Target, copper chaperone PCu(A)C from Stappiaceae: MQAEAVGIVVSNAVSPAVAPGIKTAAVYFTLANNSGSDADLVAVQSPAFAMAHFHKTAMADGLMTMEPVAQLSIPQGESVSFAPGSLHVMLMGAKKRFEAGDRFMLTLQFGTGTTLEVPVDVVKPGDMSGGSHDHSSMKMN

Starting antibody Fv (heavy chain H: and light chain L:, each numbered sequentially; target residues take no prefix): VH: QVQLVQSGAEVKKPGASVKVSCKAFGYNFTIHVIHWVRQAPGQGLEWVGWIIPSTGKTRYAQKFQGRVTMTRDTSISTAYMELSRLRSDDTAVYYCARGGYNKGAAFDSWGQGTMVTVSS VL: DIQMTQSPSSVSASVGDRVTIACQASQYINNELNWYQQRPGKAPQLLIYKASSLQSGVPSRFSGSGSGTDFTLTINSLQPEDFATYYCQQGRKTPLTFGGGTKLEIK

Predicted starting complex, target first:
């Protein structure tokens, strides 16, 4: 419990590799707000993709649906998990094929106009623990 | 080289509108926030608001709400700020500025400024 | 809104001097404090972000310190190009706000 109390920390950012020809990808991570005030995550993108959106999984009468999320409020002292079956980033229009072991950058934008750059590890489908631990922390600002 | 190039000086009458442009060079326009900041002659700096180029989402300082509109055209890497119902106290240099990566809400590159003069 | 108070409003100094500029926030802003230099007729330029981090290309004679509400910009061994106006800016909460500026003049 060291530097994480100072700001926004993103950890365990991973993206499951997709089949050849598929240009979409999902990204999962944990976002912890240690900044000392409430934060709102208002936009996401990646230079490696044409578009990016937040989605959440919703259940309606036993059916899973994917709902777009325009922004996400993260109260001071709380964490939000982007995980399969809950929240994720959907990336579309990949500019190159990504395989397990590759890395690309994700950009998160917050209500103050703060931009946070997050490295994302591409992993084998079904291996959501990733190959590296050292990419886990990214301070806001 | 990151560079923000703004449109030229404007002279306007009270009640008119002005639209200032800010063209970005040397980086991916869609992944940085663009802020607008103004400075009245001999005065300090005042934040007007920001726009997120990828989504078009905006946030304005309350005193400009209802009078300012920020837009962008990502196909030409250009942001715009329009201020309506101009008053003499809107006379200022208007800057666009880029939000930096991992620098909090710091503005790491600035346009050269656009002088807007509002006079009868 | 968070009010930013700079002191002094102006200072006269000689080349080679050490100058300290203070900035105080009206409420806690952690380390979300940035410093800019503005030469006459020019746009501001970022010097320091997040209280103490030096922007790329800025000489090491500039340093920033502080957290919470009280912040300091220090210029060691003043150079002729350092005579300008300096602004602090808080990044914690919108509206983002600036200090009133400190004009540094040649003695």
């Amino acid at each position: 419990m060291q530097a994480e109390a100072v700001g926004i920390v993103v950890s365990n950012a991973v993206s499951p590799a997709v089949a050849p020809g598929i240009k979409t990808a999902a990204v999962y991570f944990t976002l912890a707000n240690n900044s000392g005030s409430d934060a709102d995550l208002v936009a996401v993108q990646s230079p490696a993709f044409a578009m990016a959106h937040f989605h959440k999984t919703a259940m309606a009468d036993g059916l899973m649906t994917m709902e777009p999320v325009a922004q996400l409020s993260i109260p001071q002292g709380e964490s939000v998990s982007f995980a399969p079956g809950s929240l994720h980033v959907m990336l579309m229009g990949a500019k190159k094929r990504f395989e397990a072991g590759d890395r690309f950058m994700l950009t998160l934008q917050f209500g103050t106009g703060t931009t946070l750059e997050v490295p994302v590890d591409v992993v084998k489908p079904g291996d959501m623990s990733g190959g590296s631990h050292d990419h886990s922390s990214m301070k806001m600002n | 080289q990151v560079q923000l190039v703004q449109s030229g000086a404007e002279v306007k009458k009270p009640g008119a509108s002005v639209k200032v442009s800010c063209k970005a060079f040397g980086y991916n326009f869609t992944i940085h926030v663009i802020h607008w900041v103004r400075q009245a002659p001999g005065q300090g700096l005042e934040w007007v608001g920001w726009i997120i180029p990828s989504t078009g989402k905006t946030r304005y300082a309350q005193k400009f709400q209802g009078r300012v509109t920020m837009t962008r055209d990502t196909s030409i890497s250009t942001a715009y700020m329009e201020l309506s119902r101009l008053r003499s106290d809107d006379t200022a240099v208007y800057y666009c500025a880029r939000g930096g990566y991992n620098k909090g809400a710091a503005f790491d590159s600035w346009g050269q400024g656009t002088m807007v003069t509002v006079s009868s | 809104d968070i009010q930013m108070t700079q002191s002094p409003s102006s200072v006269s100094a000689s080349v080679g001097d050490r100058v300290t500029i203070a900035c105080q926030a009206s409420q806690y802003i952690n380390n979300e404090l940035n410093w800019y230099q503005q030469r006459p007729g020019k746009a501001p330029q970022l010097l320091i972000y997040k209280a103490s981090s030096l922007q790329s290309g800025v000489p090491s004679r500039f340093s920033g310190s502080g957290s919470g509400t009280d912040f300091t910009l220090t210029i060691n061994s003043l150079q002729p190009e350092d005579f300008a106006t300096y602004y602090c800016q808080q990044g914690r909460k919108t509206p983002l706000t600036f200090g009133g500026g400190t004009k540094l003049e040649i003695k």

All structures and binding effects described here are computed predictions, and none has been measured.

## Mutant 1

The predicted affinity of the variant with H:G100→P, H:Y101→R, H:N102→E and H:K103→G comes out behind that of the starting design. H:R101 gains a salt bridge to target E117, but position 102 loses its hydrogen bond to the E117 backbone and its packing against L116. Placing a glutamate beside E117 may offset the new charge pair, although no change is isolated.

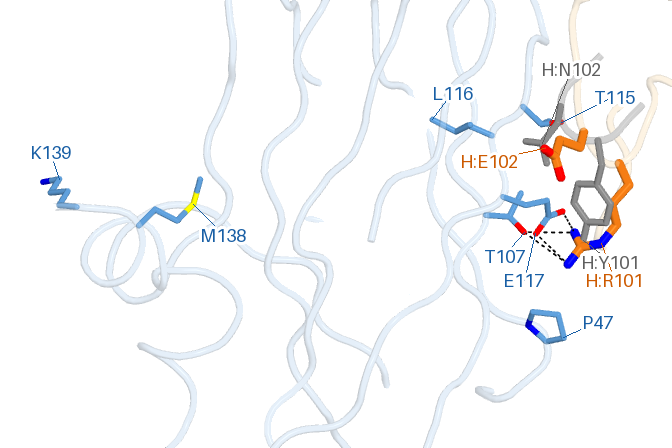
H:Y101→R and H:N102→E near target T115, L116 and E117, with old side chains gray, new ones orange and target residues blue. In every panel, a dashed line is a polar contact in that particular model; the discussion ignores those that don't recur across predictions.

## Mutant 2

Modelled binding after H:G104→H is worse than that of the running best, still the starting design. The glycine grazes target T114 and T115, whereas the histidine rests against V6 and hydrogen-bonds to its backbone. H:N102 meanwhile stops packing against E117, suggesting that the added bulk disturbs CDR-H3.

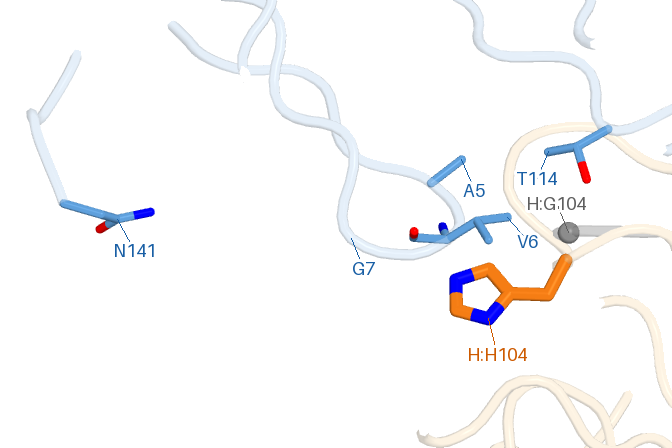
H:G104→H near target V6 and T114.

## Mutant 3

With H:I31→F, H:G100→A, L:N31→S and L:E32→D, the binder is predicted to hold the target far more tightly, and all four changes are carried forward. H:I31 packs against target Q45 and makes a backbone hydrogen bond to Q109. The phenylalanine gives up that bond but spreads across Q45, S46 and P47, proline being a good partner for an aromatic ring.

L:D32 meets target V6 where the longer glutamate has no lasting contact, and L:N30 and L:K50 join it there. H:N102 adds a hydrogen bond to E117, while H:A100 and L:S31 remain marginal. The ring and the packing around V6 are plausible contributors, but their effects cannot be separated.

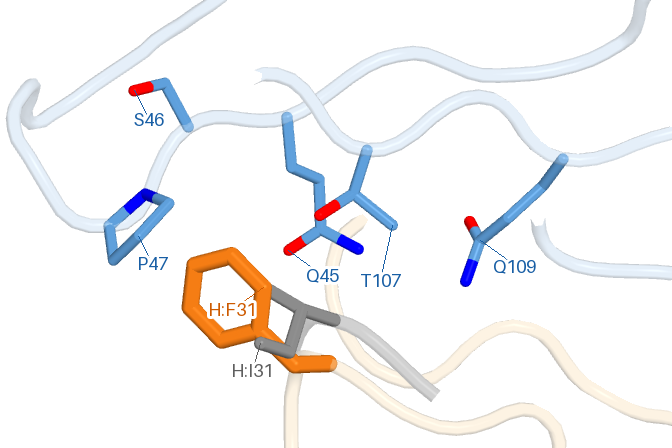
H:I31→F near target Q45, S46 and P47.

## Mutant 4

Set against the running best, the variant with H:F31→Y, H:R59→N, H:Y101→Q and H:N102→H comes out far behind in computed affinity. It cannot be placed reliably on the target, so its contacts are unknown. Asparagine cannot reproduce the salt bridge from H:R59 to target D40, which is one possible cost among several.

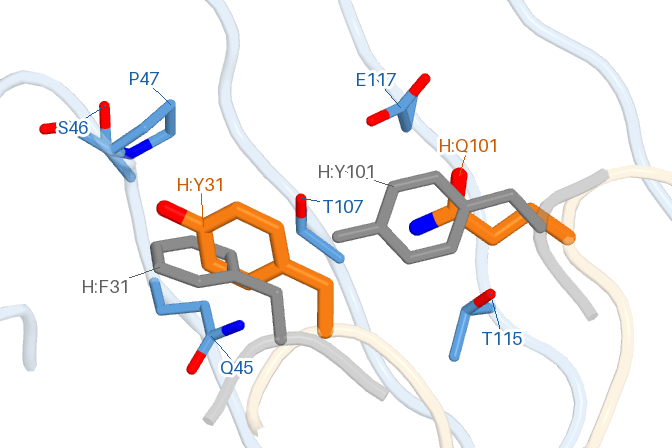
H:F31→Y and H:Y101→Q with target Q45, P47, T115 and E117.

## Mutant 5

Binding after H:G104→S is predicted to be worse than that of the running best. The serine only brushes target V6 and T114, and H:N102 loses its hydrogen bond to the E117 side chain while gaining contact with L116. Since serine and histidine both fall short, the loop may depend on glycine's small size or backbone freedom.

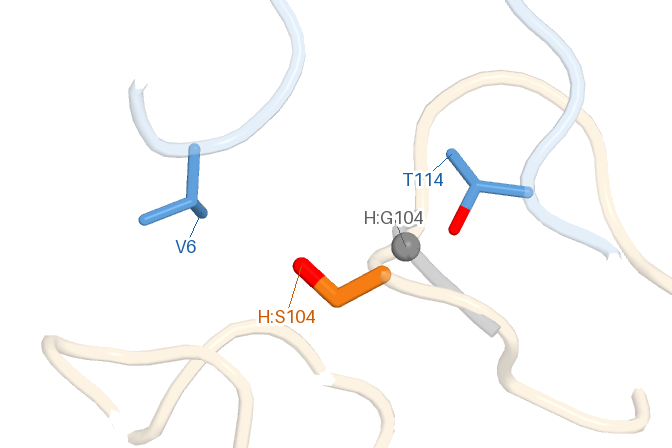
H:G104→S near target V6 and T114.

## Mutant 6

With H:S54→D and H:Y101→L, the binder is expected to bind more tightly, and the pair joins the running best. Position 54 still lies against target Q45 but no longer hydrogen-bonds to it. The leucine keeps the tyrosine's packing against T115 and E117 and lets go of T107. These contacts do not explain the gain.

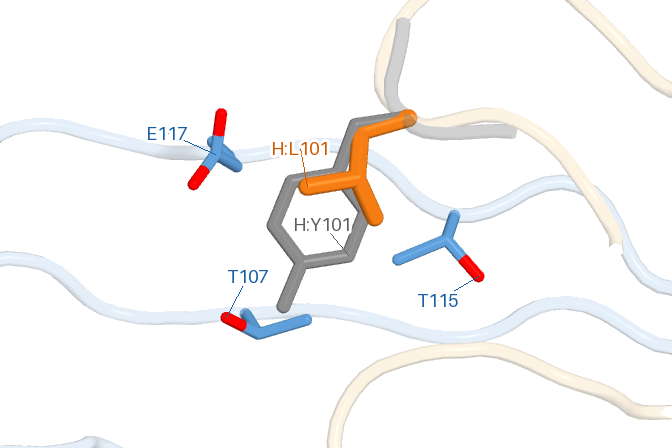
H:Y101→L near target T107, T115 and E117.

## Mutant 7

The modelled affinity of the L:R92→N variant comes out ahead of the running best, and the change is kept. The arginine lies along target S35, G36 and S37. The asparagine sheds that packing and the bond to G36 but retains hydrogen bonds to the S35 backbone and S37, while L:N30 gains one to the N34 backbone. A compact amide may let the light chain settle better against this polar loop.

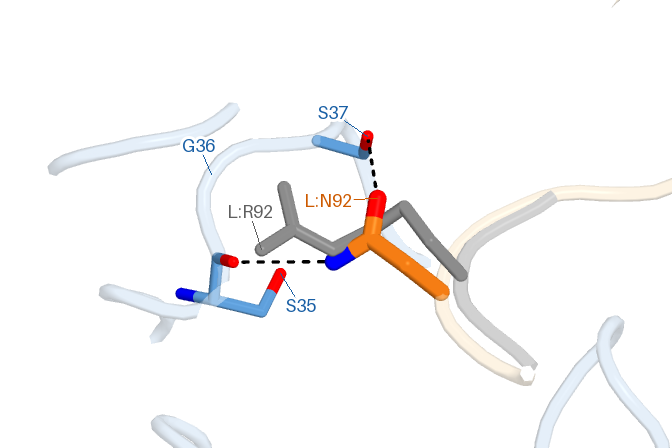
L:R92→N near target S35, G36 and S37.

## Mutant 8

After H:I52→F, H:D54→E, L:S31→N and L:N92→T, computed binding is worse than that of the running best. H:F52 adds target Q45 to its contacts with A43 and Q109, and H:E54 and L:N31 behave like their predecessors. L:T92 trades hydrogen bonds for packing against G36 and S37, and H:R59 loses its bond to the G111 backbone. These polar losses may outweigh a new bond from L:Q27 to G36.

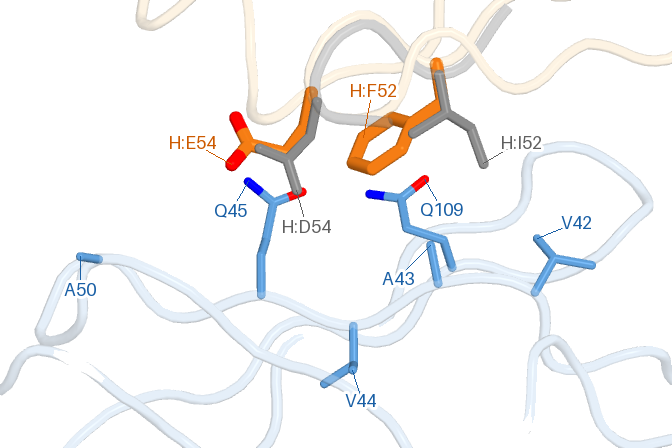
H:I52→F and H:D54→E near target A43, Q45 and Q109.

## Mutant 9

With H:A105→S, the binder is predicted to bind much like the running best, which stays unchanged. The backbone hydrogen bond to target T114 fades to a glancing contact. New packing of H:V33 against Q109 and L:T94 against T112 may compensate.

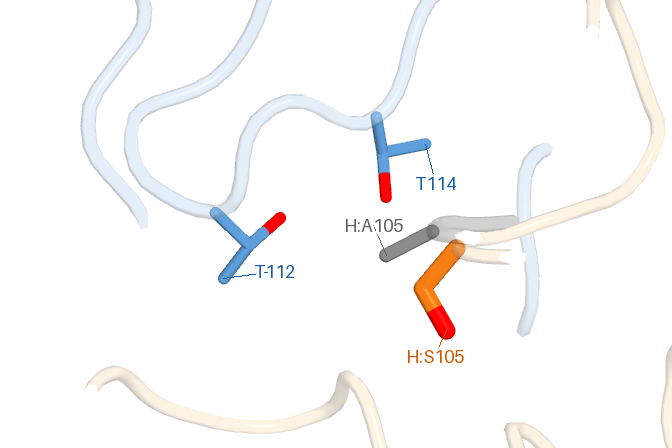
H:A105→S near target T112 and T114.

## Mutant 10

The variant with H:D54→I, L:D32→N, L:T94→N and L:L96→Y falls far behind the running best in predicted affinity. H:I54 stays against target Q45, and L:N94 and L:Y96 form new hydrogen bonds to the T112 backbone, but L:N32 loses V6. The binder also shifts, parting H:W50 from V42, breaking its bond to G111 and drawing H:I52 off A43. The new bonds appear to come at the expense of the CDR-H2 fit.

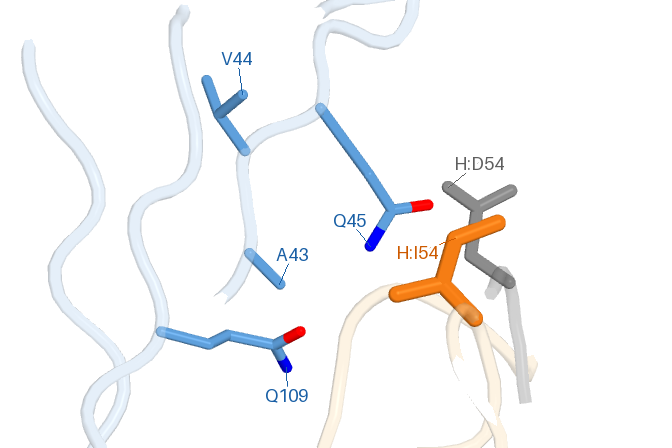
H:D54→I near target A43, Q45 and Q109.

## Mutant 11

Binding after H:V33→T, H:R59→K, L:S31→W and L:L96→S is modelled as far worse than that of the running best. No trustworthy bound arrangement emerges. Lysine keeps the charge but may not bridge target D40 and G111 as arginine does, though any of the other changes could be responsible.

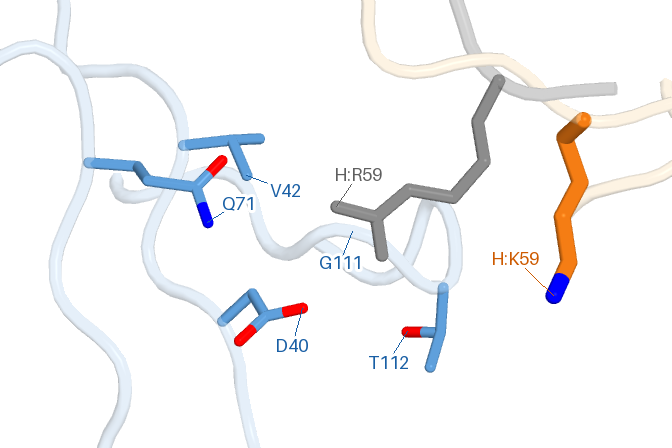
H:R59→K with target D40 and G111.

## Mutant 12

With H:H35→Q, L:Y28→T, L:D32→L and L:N92→S, the binder is expected to bind far more loosely. Its position on the target is uncertain. The replaced light-chain residues engage target V6 and the S35–S37 loop in the running best, so a weaker hold there is possible.

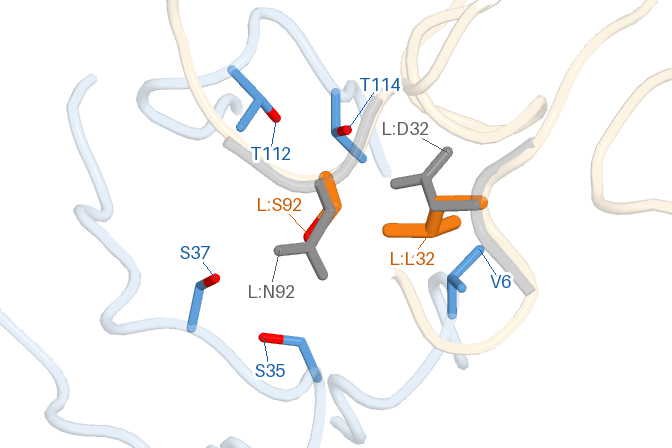
L:N92→S and L:D32→L, overlaid on the earlier design's pose, with target V6, S35 and S37.

## Mutant 13

The computed affinity of the variant with H:I52→Y and L:Y28→V trails that of the running best. H:Y52 adds a hydrogen bond to target Q45, while L:V28 loses the tyrosine's contact with G36. As in mutant 8, a ring at position 52 coincides with loss of the bond from H:R59 to G111, hinting at crowding in CDR-H2.

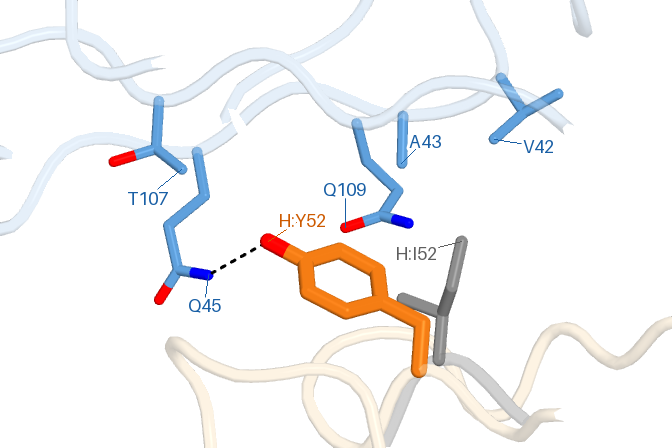
H:I52→Y near target A43, Q45 and Q109.

## Mutant 14

Predicted binding after L:N30→H is on par with that of the running best, and the change is not adopted. The histidine keeps target V6 and exchanges the hydrogen bond to the N34 backbone for packing against G7 and S35, apparently an even trade.

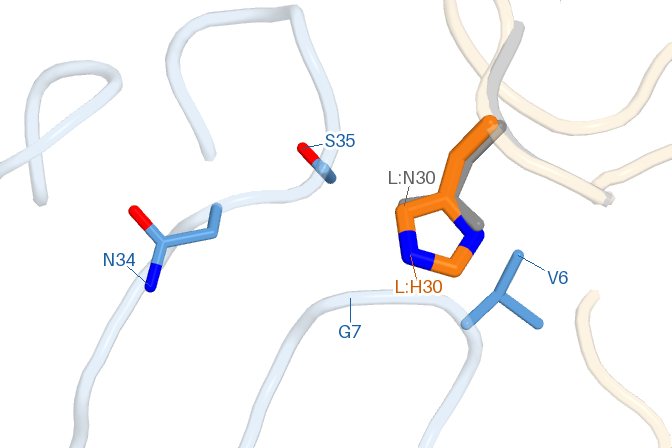
L:N30→H near target V6, G7, N34 and S35.

## Mutant 15

With H:T30→N and H:V33→S, the binder is modelled to bind far more loosely. H:N30 preserves the backbone hydrogen bond to target Q45, and H:S33 stays against G113 while adding a bond to its backbone. The contacts leave the drop unexplained. Both changes remove β-branched side chains, which might help to shape CDR-H1.

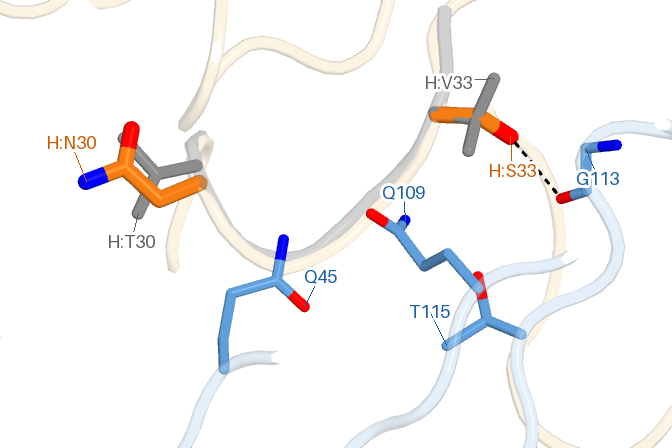
H:V33→S and H:T30→N near target Q45, Q109 and G113.

## Mutant 16

Set against the running best, the variant with H:H32→Y, H:D54→F, H:G104→A and L:N30→D comes out far behind in expected affinity. H:Y32 loses a faint contact with target Q109, and H:F54 remains against Q45. Replacing H:G104 again accompanies reduced contact between H:N102 and E117. L:D30 moves from V6 and N34 to S35 and G36, and L:N92 loses its bond to S35, so both chains may contribute.

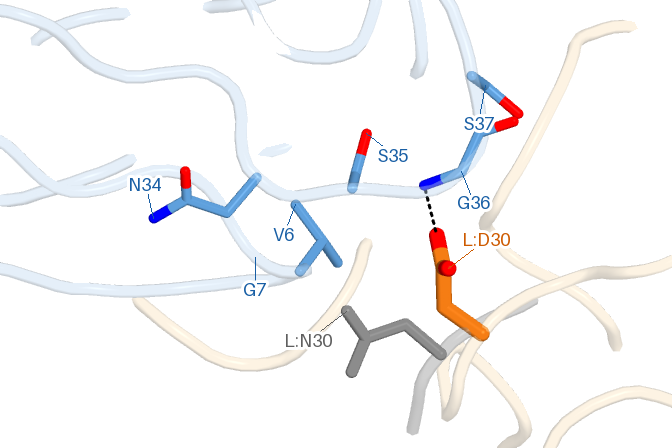
L:N30→D near target V6, N34, S35 and G36.

## Mutant 17

After L:N30→D and L:G91→H, predicted binding is worse than that of the running best. The aspartate again bonds to the backbone of target G36, and L:N92 again loses its bond to S35. L:H91 reaches V6, but L:D30 and L:K50 no longer pack there, and L:Y28 leaves G36. The added charge or bulk may unsettle the light-chain contacts.

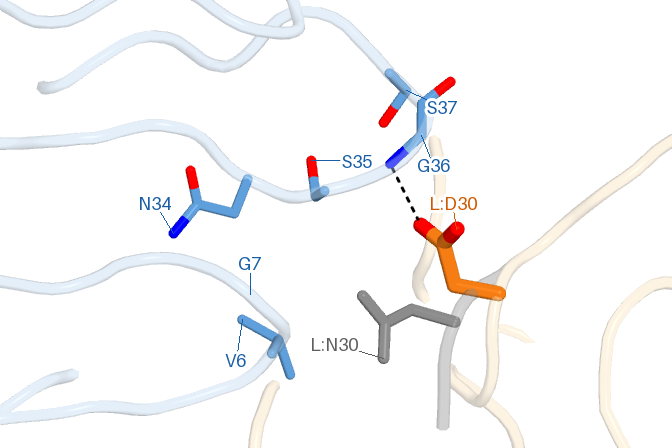
L:N30→D with target V6 and the N34–S37 loop.

## Final design and target preferences

The overall best is mutant 7, predicted to bind far better than the starting design. It carries H:I31→F, H:S54→D, H:G100→A, H:Y101→L, L:N31→S, L:E32→D and L:R92→N.

Final sequence: VH: QVQLVQSGAEVKKPGASVKVSCKAFGYNFTFHVIHWVRQAPGQGLEWVGWIIPDTGKTRYAQKFQGRVTMTRDTSISTAYMELSRLRSDDTAVYYCARGALNKGAAFDSWGQGTMVTVSS VL: DIQMTQSPSSVSASVGDRVTIACQASQYINSDLNWYQQRPGKAPQLLIYKASSLQSGVPSRFSGSGSGTDFTLTINSLQPEDFATYYCQQGNKTPLTFGGGTKLEIK

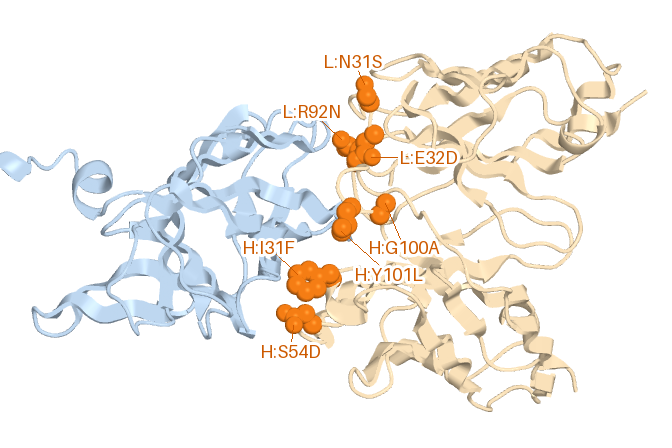
The final complex, with the target pale blue, the binder pale orange and side chains that differ from the start as orange spheres.

On the heavy chain, the predictions favor designs with an aromatic H:F31 over target Q45–P47, an aliphatic H:I52 against A43 and Q109, and H:V33 and H:W50 against the G111–G113 turn. The long, basic H:K57 reaches the V42 and A70 backbones, and H:R59 pairs with D40. Along target T115–E117, H:L101 supplies packing and H:N102 hydrogen bonds. On the light chain, they favor L:N30, L:D32 and L:K50 around target V6, L:Y28 against G36, and a short amide at L:92, the only gain traced to a single change. Histidine at L:30 and serine at H:105 are tolerated.

The predictions argue most directly against replacing H:G104. Combined changes also caution against rings at H:52, aspartate at L:30, and replacing H:R59, H:V33 or L:D32. Overall, they favor preserving the existing network, since added hydrogen bonds repeatedly accompany lost contacts elsewhere and weaker modelled binding.